Client: My target is a host attachment protein from Alphaproteobacteria, possibly just one domain of it, and my binder is a 73-residue minibinder.

Target sequence: MKPIRTLVVVAGEESARFFLNEGVGKGLRALCDLSARQFSDAKVDYSDRPGRQTGGPGGTARHGFDPHDSVDEQERARFARRVTEALDQEWAEARPDRLVVAAPAKMLGLLRGLIRGAPAAALHADLAKDLVNVPVHDLPGHFADVLPL

Starting binder: SDDRLRALVLSDPVGAYFGLQILARHLPKEEAERLVKEYFRKLLDAFKRGDREEMDRLFEEFVAEVRRREAAQ

Predicted complex (target, then binder):
């Protein structure tokens, strides 16, 4: 009997971790990680000296509307797209049988709307949990009901 | 394949950073991070100038360097 191979994606708001499970009890083999935080750090290190905009007259924050919430939503959507792009690459390379995704509810909703094709058809389970900071040796307990690692 | 990743890397700075991360994903993490940051900085400069020829050159150079380092593992 051939073991069932599962691509496991653990995504948070700013990072994602990709693993391959090669069958029951085989644990997780790390494939790659993505980080939006590293992008922000790299962009800050390279600056073409954009003009220093003033914060407004008198230096007060003018928040009659809250564009910060809109910016956070845009960043989440952008990161979800990058996670999906990495997912497609790992899927094509590893050629697994199944997909399992864990992410916070809002990120999971975005990922479910973006994942298409063979990975979408092979979605075995998803978990509305933020597990991105869980050490790999603790991950099996979180997946026990859907994927015996 | 490299064609999809090329399109991602050359699309915009956000795509460039993540595309380079994906390309270098099998290198040791600290080595990958340094290489990605080095090439991202150069790509960002080329994006700002609209220098398509330099962008293409940097992509090809990055891929070649990643493959060389993978072979040396």
């Amino acid at each position: 009997m051939k073991p069932i191979r599962t691509l496991v994606v653990v995504a948070g708001e700013e990072s994602a971790r990709f693993f391959l499970n090669e069958g029951v009890g085989k644990g997780l083999r790390a494939l790659c990680d993505l980080s939006a935080r590293q992008f922000s750090d790299a962009k800050v290190d390279y600056s073409d000296r954009p003009g220093r905009q003033t914060g407004g007259p008198g230096g007060t924050a003018r928040h009659g509307f809250d564009p910060h919430d809109s910016v956070d939503e845009q960043e989440r959507a952008r990161f979800a797209r990058r996670v999906t792009e990495a997912l497609d690459q790992e899927w094509a390379e590893a050629r697994p049988d199944r997909l399992v995704v864990a992410a916070p509810a809002k990120m999971l909703g975005l990922l479910r709307g973006l994942i298409r094709g063979a990975p979408a058809a092979a979605l075995h389970a998803d978990l509305a949990k933020d597990l991105v900071n869980v050490p790999v040796h603790d991950l099996p307990g979180h997946f026990a009901d859907v994927l015996p690692l | 394949s490299d064609d999809r990743l090329r399109a991602l890397v050359l699309s915009d700075p956000v795509g460039a950073y993540f595309g380079l991360q994906i390309l270098a994903r099998h290198l040791p993490k600290e080595e990958a991070e340094r290489l990605v940051k080095e090439y991202f900085r150069k790509l960002l400069d080329a994006f700002k100038r609209g220098d398509r020829e330099e962008m293409d050159r940097l992509f090809e150079e990055f891929v070649a360097e990643v493959r060389r380092r993978e072979a040396a593992q």

What is the site like?

Consultant: It is mostly helical, with a strand alongside, and mixes hydrophobic and charged side chains. Nothing here comes from an assay, as all structures and binding effects are model predictions.

Client: What does Ala32Lys, in the binder's third helix, do?

Consultant: The starting binder has no reliable placement on the target, so Ala32 has no assignable partner. The predicted effect is negative. The mutant is just as hard to place, leaving no contacts to explain why, and the start remains the parent, the design we build on.

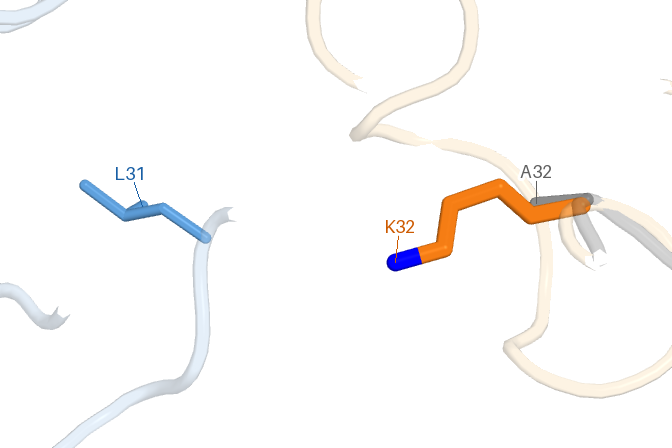
Ala32Lys near target Leu31, with the old binder laid onto the new pose; close-ups show old side chains gray, new ones orange and target residues blue. Dashes in these pictures mark polar contacts in a single prediction; the text follows the consensus of the predictions, so the two can differ.

Client: And Val14Glu with Tyr17Phe, in the second helix?

Consultant: Neither old residue has dependable contacts. This mutant is a better predicted binder and becomes the parent. Glu14 lies against target Phe39 and Arg78 and forms salt bridges with Arg78 and Arg82, while Phe17 rests on target Gln38, Phe39 and Ala42. Charge pairing and a less polar ring could both contribute.

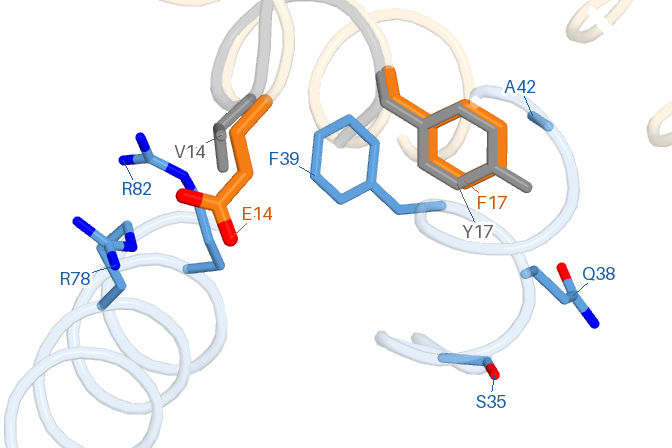
Val14Glu and Tyr17Phe with target Gln38, Phe39, Ala42, Arg78 and Arg82.

Client: What about Phe18Arg, next door?

Consultant: Phe18 nestles among target Leu34, Ser35, Phe39, Phe79 and Arg82. The swap is expected to hurt badly, and the binder loses its defined position. It probably forces a positive charge into a largely hydrophobic patch already edged by arginine.

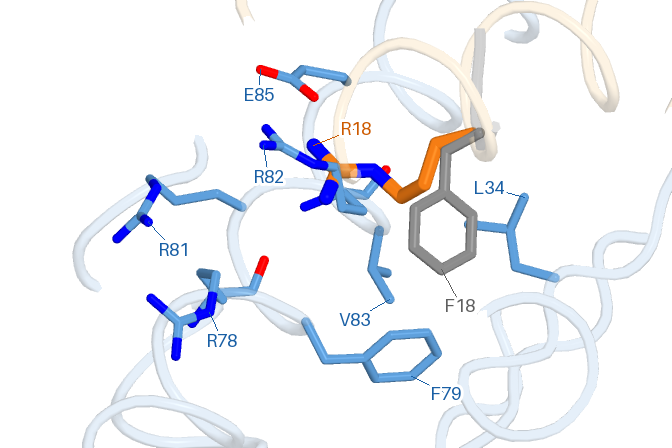
Phe18Arg laid onto the parent's pose, near target Leu34, Phe79 and Arg82.

Client: How does Glu33Asp fare?

Consultant: Glu33, in the third helix, hydrogen-bonds to target Gln38. Predicted binding is essentially unchanged, so the parent stays. The shorter aspartate only grazes Gln38, suggesting that bond matters little.

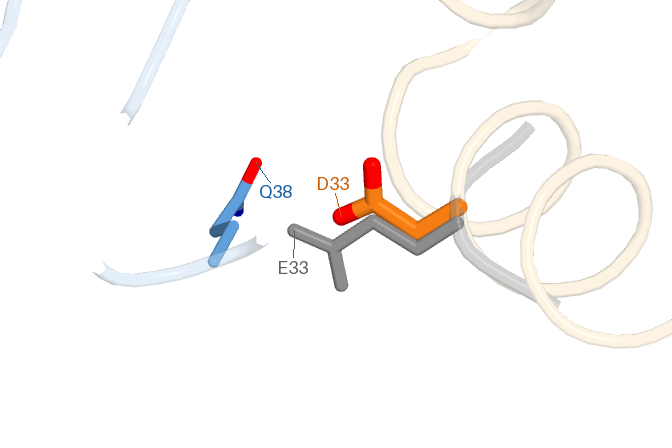
Glu33Asp beside target Gln38.

Client: Suppose we take Glu14Ile?

Consultant: Glu14 touches target Phe39 and pairs with Arg78 and Arg82. The mutant is a poorer predicted binder, with an uncertain placement. Isoleucine, like the original valine, cannot offset those arginines, so the negative charge is probably what counts.

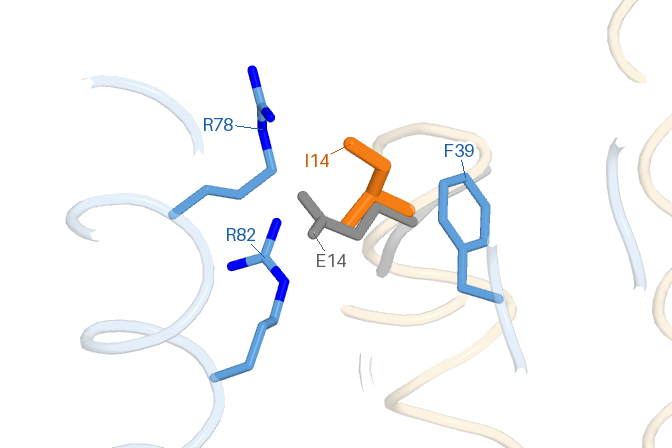
Glu14Ile with target Phe39, Arg78 and Arg82.

Client: In the first helix, what does Leu5Tyr do?

Consultant: Leu5 leans on target Gln89. The predicted effect is negative, and no clear binding arrangement remains. A long, rigid ring may not fit where leucine does.

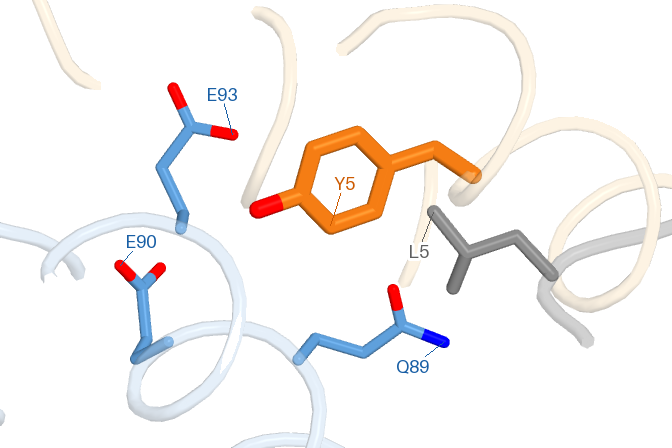
Leu5Tyr near target Gln89, Glu90 and Glu93.

Client: And Ile22Val, in the second helix?

Consultant: Ile22 sits against target Ala86 and Gln89. The swap is expected to hurt. Valine, one carbon smaller, hardly reaches either, and binder Asp45 loses its hydrogen bond to target Tyr46. Isoleucine's extra reach seems to keep the surfaces snug.

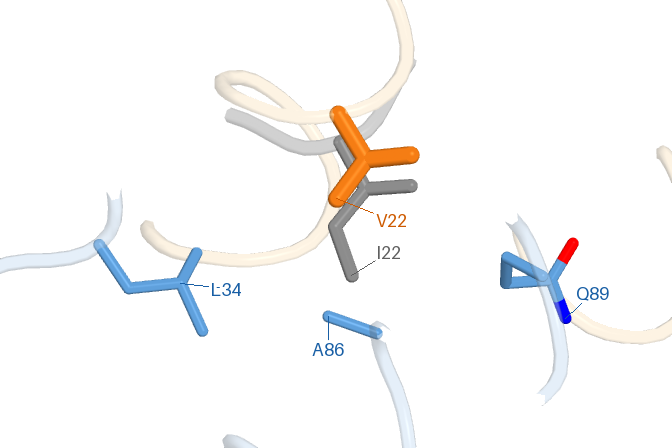
Ile22Val with target Leu34, Ala86 and Gln89.

Client: What of Ser1His, at the binder's tip?

Consultant: Ser1 makes a backbone hydrogen bond to target Gln89. The predicted effect is neutral, and serine stays. His1 has no lasting partner, but binder Arg4 gains a salt bridge to target Glu85, which binder Ile22 now touches too. The gains and the loss may cancel.

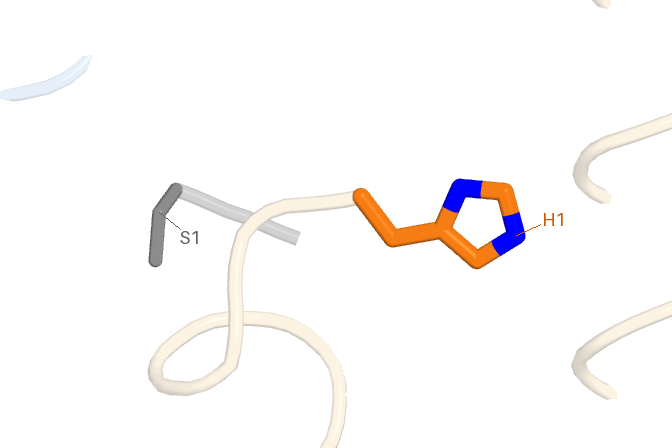
Ser1His, with the old binder laid onto the new pose and no target residue close enough to draw.

Client: How about Leu8Tyr?

Consultant: Leu8, in the first helix, rests against target Arg82 and Glu85. Tyrosine gives a poorer predicted binder that cannot be placed with confidence. Leucine probably fits against the carbon stems of those side chains, where a ring may be too bulky.

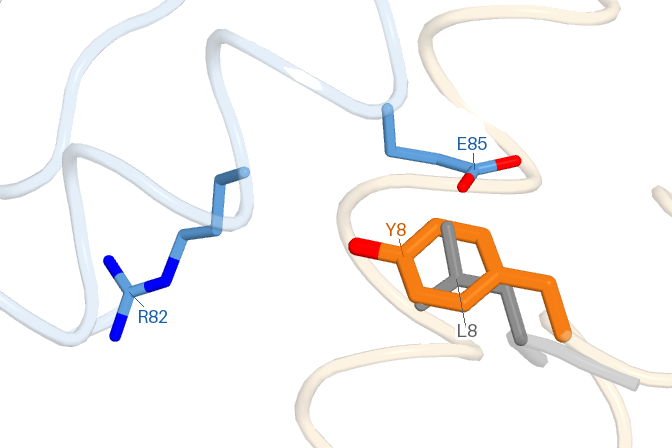
Leu8Tyr beside target Arg82 and Glu85.

Client: What happens with Arg25Asn plus Asp45Trp?

Consultant: Arg25, in a loop, touches target Cys32 and forms salt bridges with Glu90 and Glu93. Asp45, in the third helix, lies against target Tyr46 and hydrogen-bonds to it. The predicted effect is strongly negative, with no settled binding position. Losing the charge pairing or crowding Tyr46 could each be responsible.

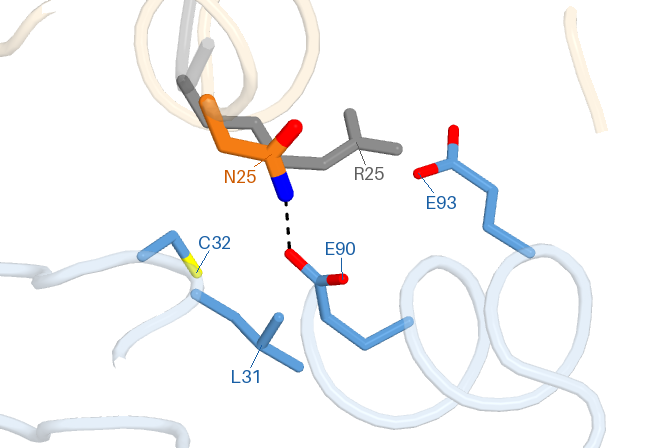
Arg25Asn near target Cys32, Glu90 and Glu93.

Client: And Pro13Arg with Phe17Met?

Consultant: Pro13 just brushes target Phe39, while Phe17 covers target Gln38, Phe39 and Ala42. This is a much poorer predicted binder, and its placement becomes doubtful. Methionine lacks the flat aromatic face, and arginine adds bulk and charge nearby, but I cannot apportion the blame.

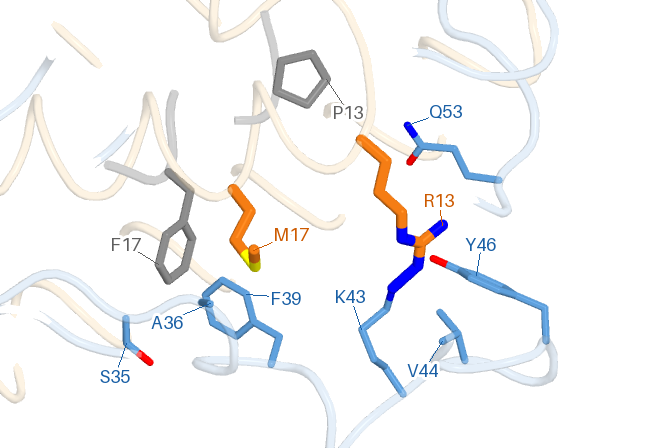
Pro13Arg and Phe17Met near target Phe39, Lys43 and Tyr46.

Client: What about Asp2Phe with Gln21Met?

Consultant: Asp2, in the first helix, has no regular partner, and Gln21, in the second, hydrogen-bonds to target Gln38. The pair is expected to help, giving a new parent. Phe2 makes no lasting contact, Met21 only skims Gln38, and binder Ile22 gains contact with target Glu85. That hardly explains the gain, though the Gln38 bond looks dispensable.

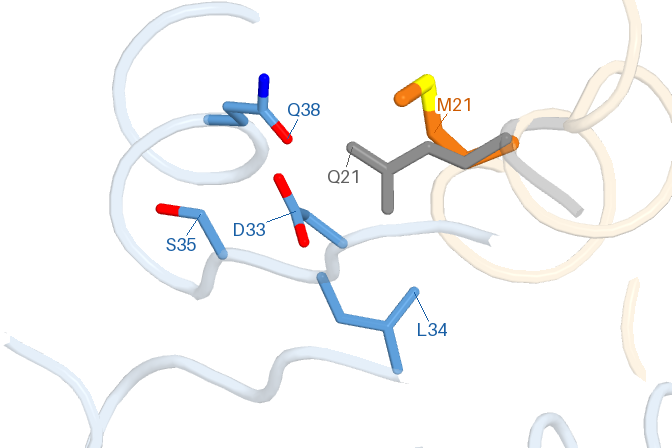
Gln21Met near target Asp33, Leu34, Ser35 and Gln38.

Client: How does Glu70Leu do, in the fourth helix?

Consultant: Glu70 has no sustained contact with the target. The predicted effect is strongly positive, and leucine is carried forward. Leu70 has none either, yet binder Arg4 now meets target Asp88, binder Glu14 lies against target Arg82, and binder His26 hydrogen-bonds to target Glu90. The effect looks indirect, perhaps through a steadier binder fold.

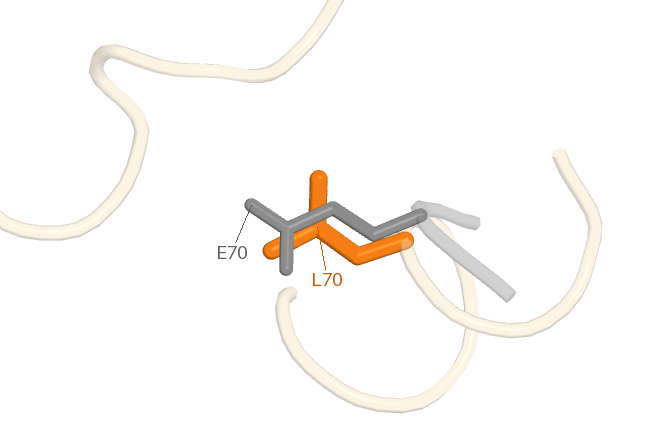
Glu70Leu, with no target residue close enough to draw.

Client: And His26Thr with Asp45Asn?

Consultant: His26, in the loop, hydrogen-bonds to target Glu90 and touches Glu93. Asp45 engages target Tyr46 and, in this parent, forms salt bridges with target Arg49 and Arg52. Together the swaps are expected to hurt severely, and the binder no longer docks convincingly. Threonine may fall short of the glutamates, and asparagine lacks the charge; either could be the cause.

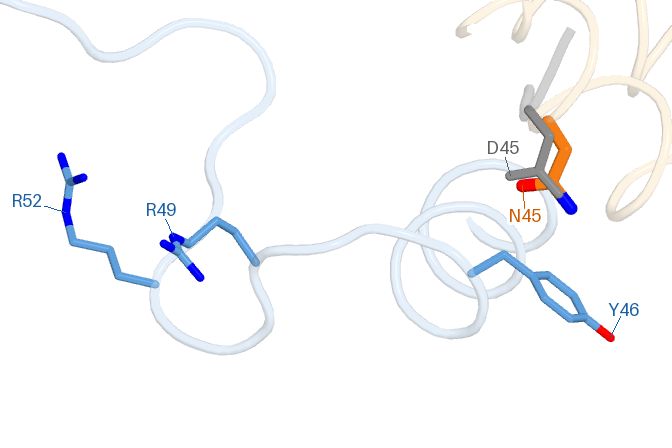
Asp45Asn with target Tyr46, Arg49 and Arg52.

Client: What does Ala32Lys do on this parent?

Consultant: Ala32 has no regular target partner. Here the swap yields a better predicted binder, which becomes the parent. Lys32 lightly touches target Asp33, so a weak charge attraction is possible. It was predicted to hurt the starting design, so its value apparently depends on the rest of the binder.

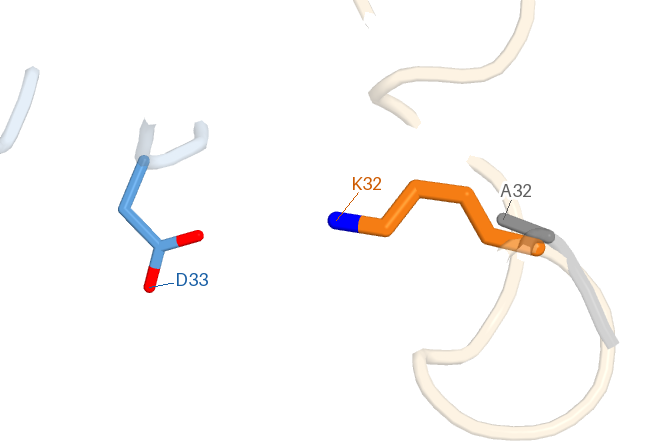
Ala32Lys near target Asp33.

Client: How about Phe17Trp with Lys32Gln?

Consultant: Phe17 lies across target Gln38, Phe39 and Ala42, and Lys32 grazes target Asp33. The predicted effect is positive, and both swaps are kept. Trp17 has the same partners, while Gln32 has no steady one. Binder Lys29 now pairs with target Asp33 and binder Phe18 regains target Leu34, though binder Lys37 loses a salt bridge to target Asp45. The broader ring may cover the patch better, but its share is uncertain.

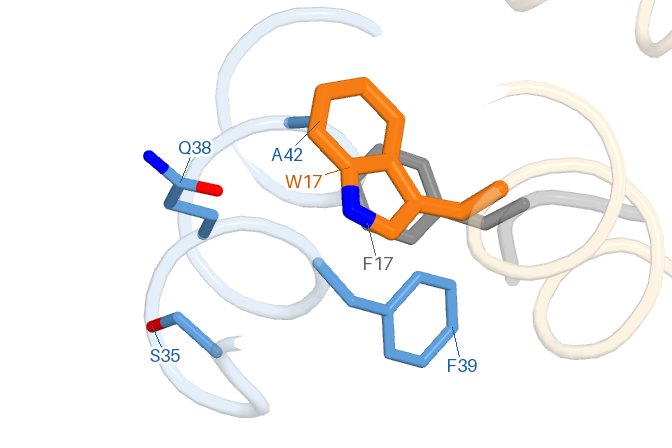
Phe17Trp with target Ser35, Gln38, Phe39 and Ala42.

Client: And Trp17Phe with His26Asp?

Consultant: Trp17 rests on target Gln38, Phe39 and Ala42; His26 hydrogen-bonds to target Glu90 and Glu93. The mutant is a far poorer predicted binder. Phe17 keeps those partners, but Asp26 puts a negative charge near target Glu93. Binder Arg4 and Leu5 lose target Glu85, although binder Glu14 and Lys37 gain salt bridges to target Arg78 and Asp45, respectively. Since phenylalanine served earlier parents, repulsion at position 26 is the likelier cause, though unproven.

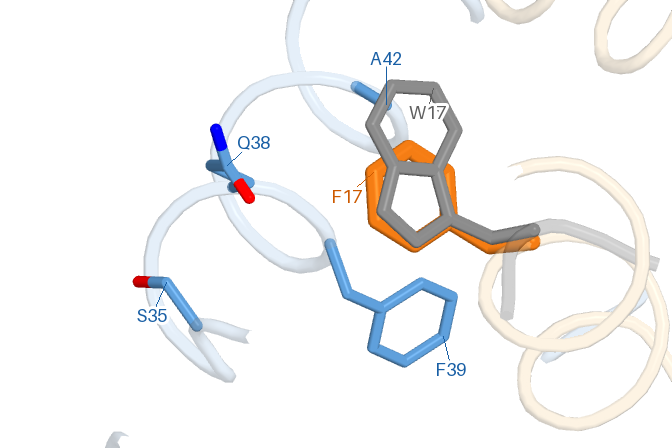
Trp17Phe with target Ser35, Gln38, Phe39 and Ala42.

Client: Which design comes out best?

Consultant: The one carrying Asp2Phe, Val14Glu, Tyr17Trp, Gln21Met, Ala32Gln and Glu70Leu. It is a far better predicted binder than the start, with a confidently modelled interface.

Final binder: SFDRLRALVLSDPEGAWFGLMILARHLPKEEQERLVKEYFRKLLDAFKRGDREEMDRLFEEFVAEVRRRLAAQ

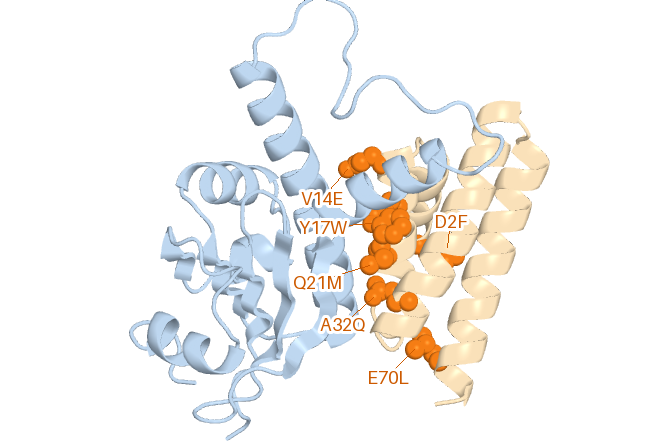
The final complex, with the target pale blue, the binder pale orange and side chains that differ from the start as orange spheres.

Client: So what does this target want?

Consultant: The predictions favor a hydrophobic center flanked by matched charges. At the center, they favor binder Phe18 against target Leu34, Phe39 and Phe79, and an aromatic ring at binder position 17 over target Phe39 and Ala42. Binder Leu5, Leu8 and Ile22 supply closely fitted aliphatic side chains along the target helix running from Arg82 to Gln89.

Around that, they favor an acid at binder position 14 facing target Arg78 and Arg82. On evidence from paired swaps only, they also favor binder Arg25 and His26 facing target Glu90 and Glu93, and binder Asp45 by target Tyr46. Hydrogen bonds to target Gln38 look optional, while positions off the interface, such as the binder's 70, can matter greatly.

In the binder, they argue against arginine at 18, tyrosine at 5 or 8, a shorter side chain at 22, losing the charge at 14 and, probably, an acid at 26.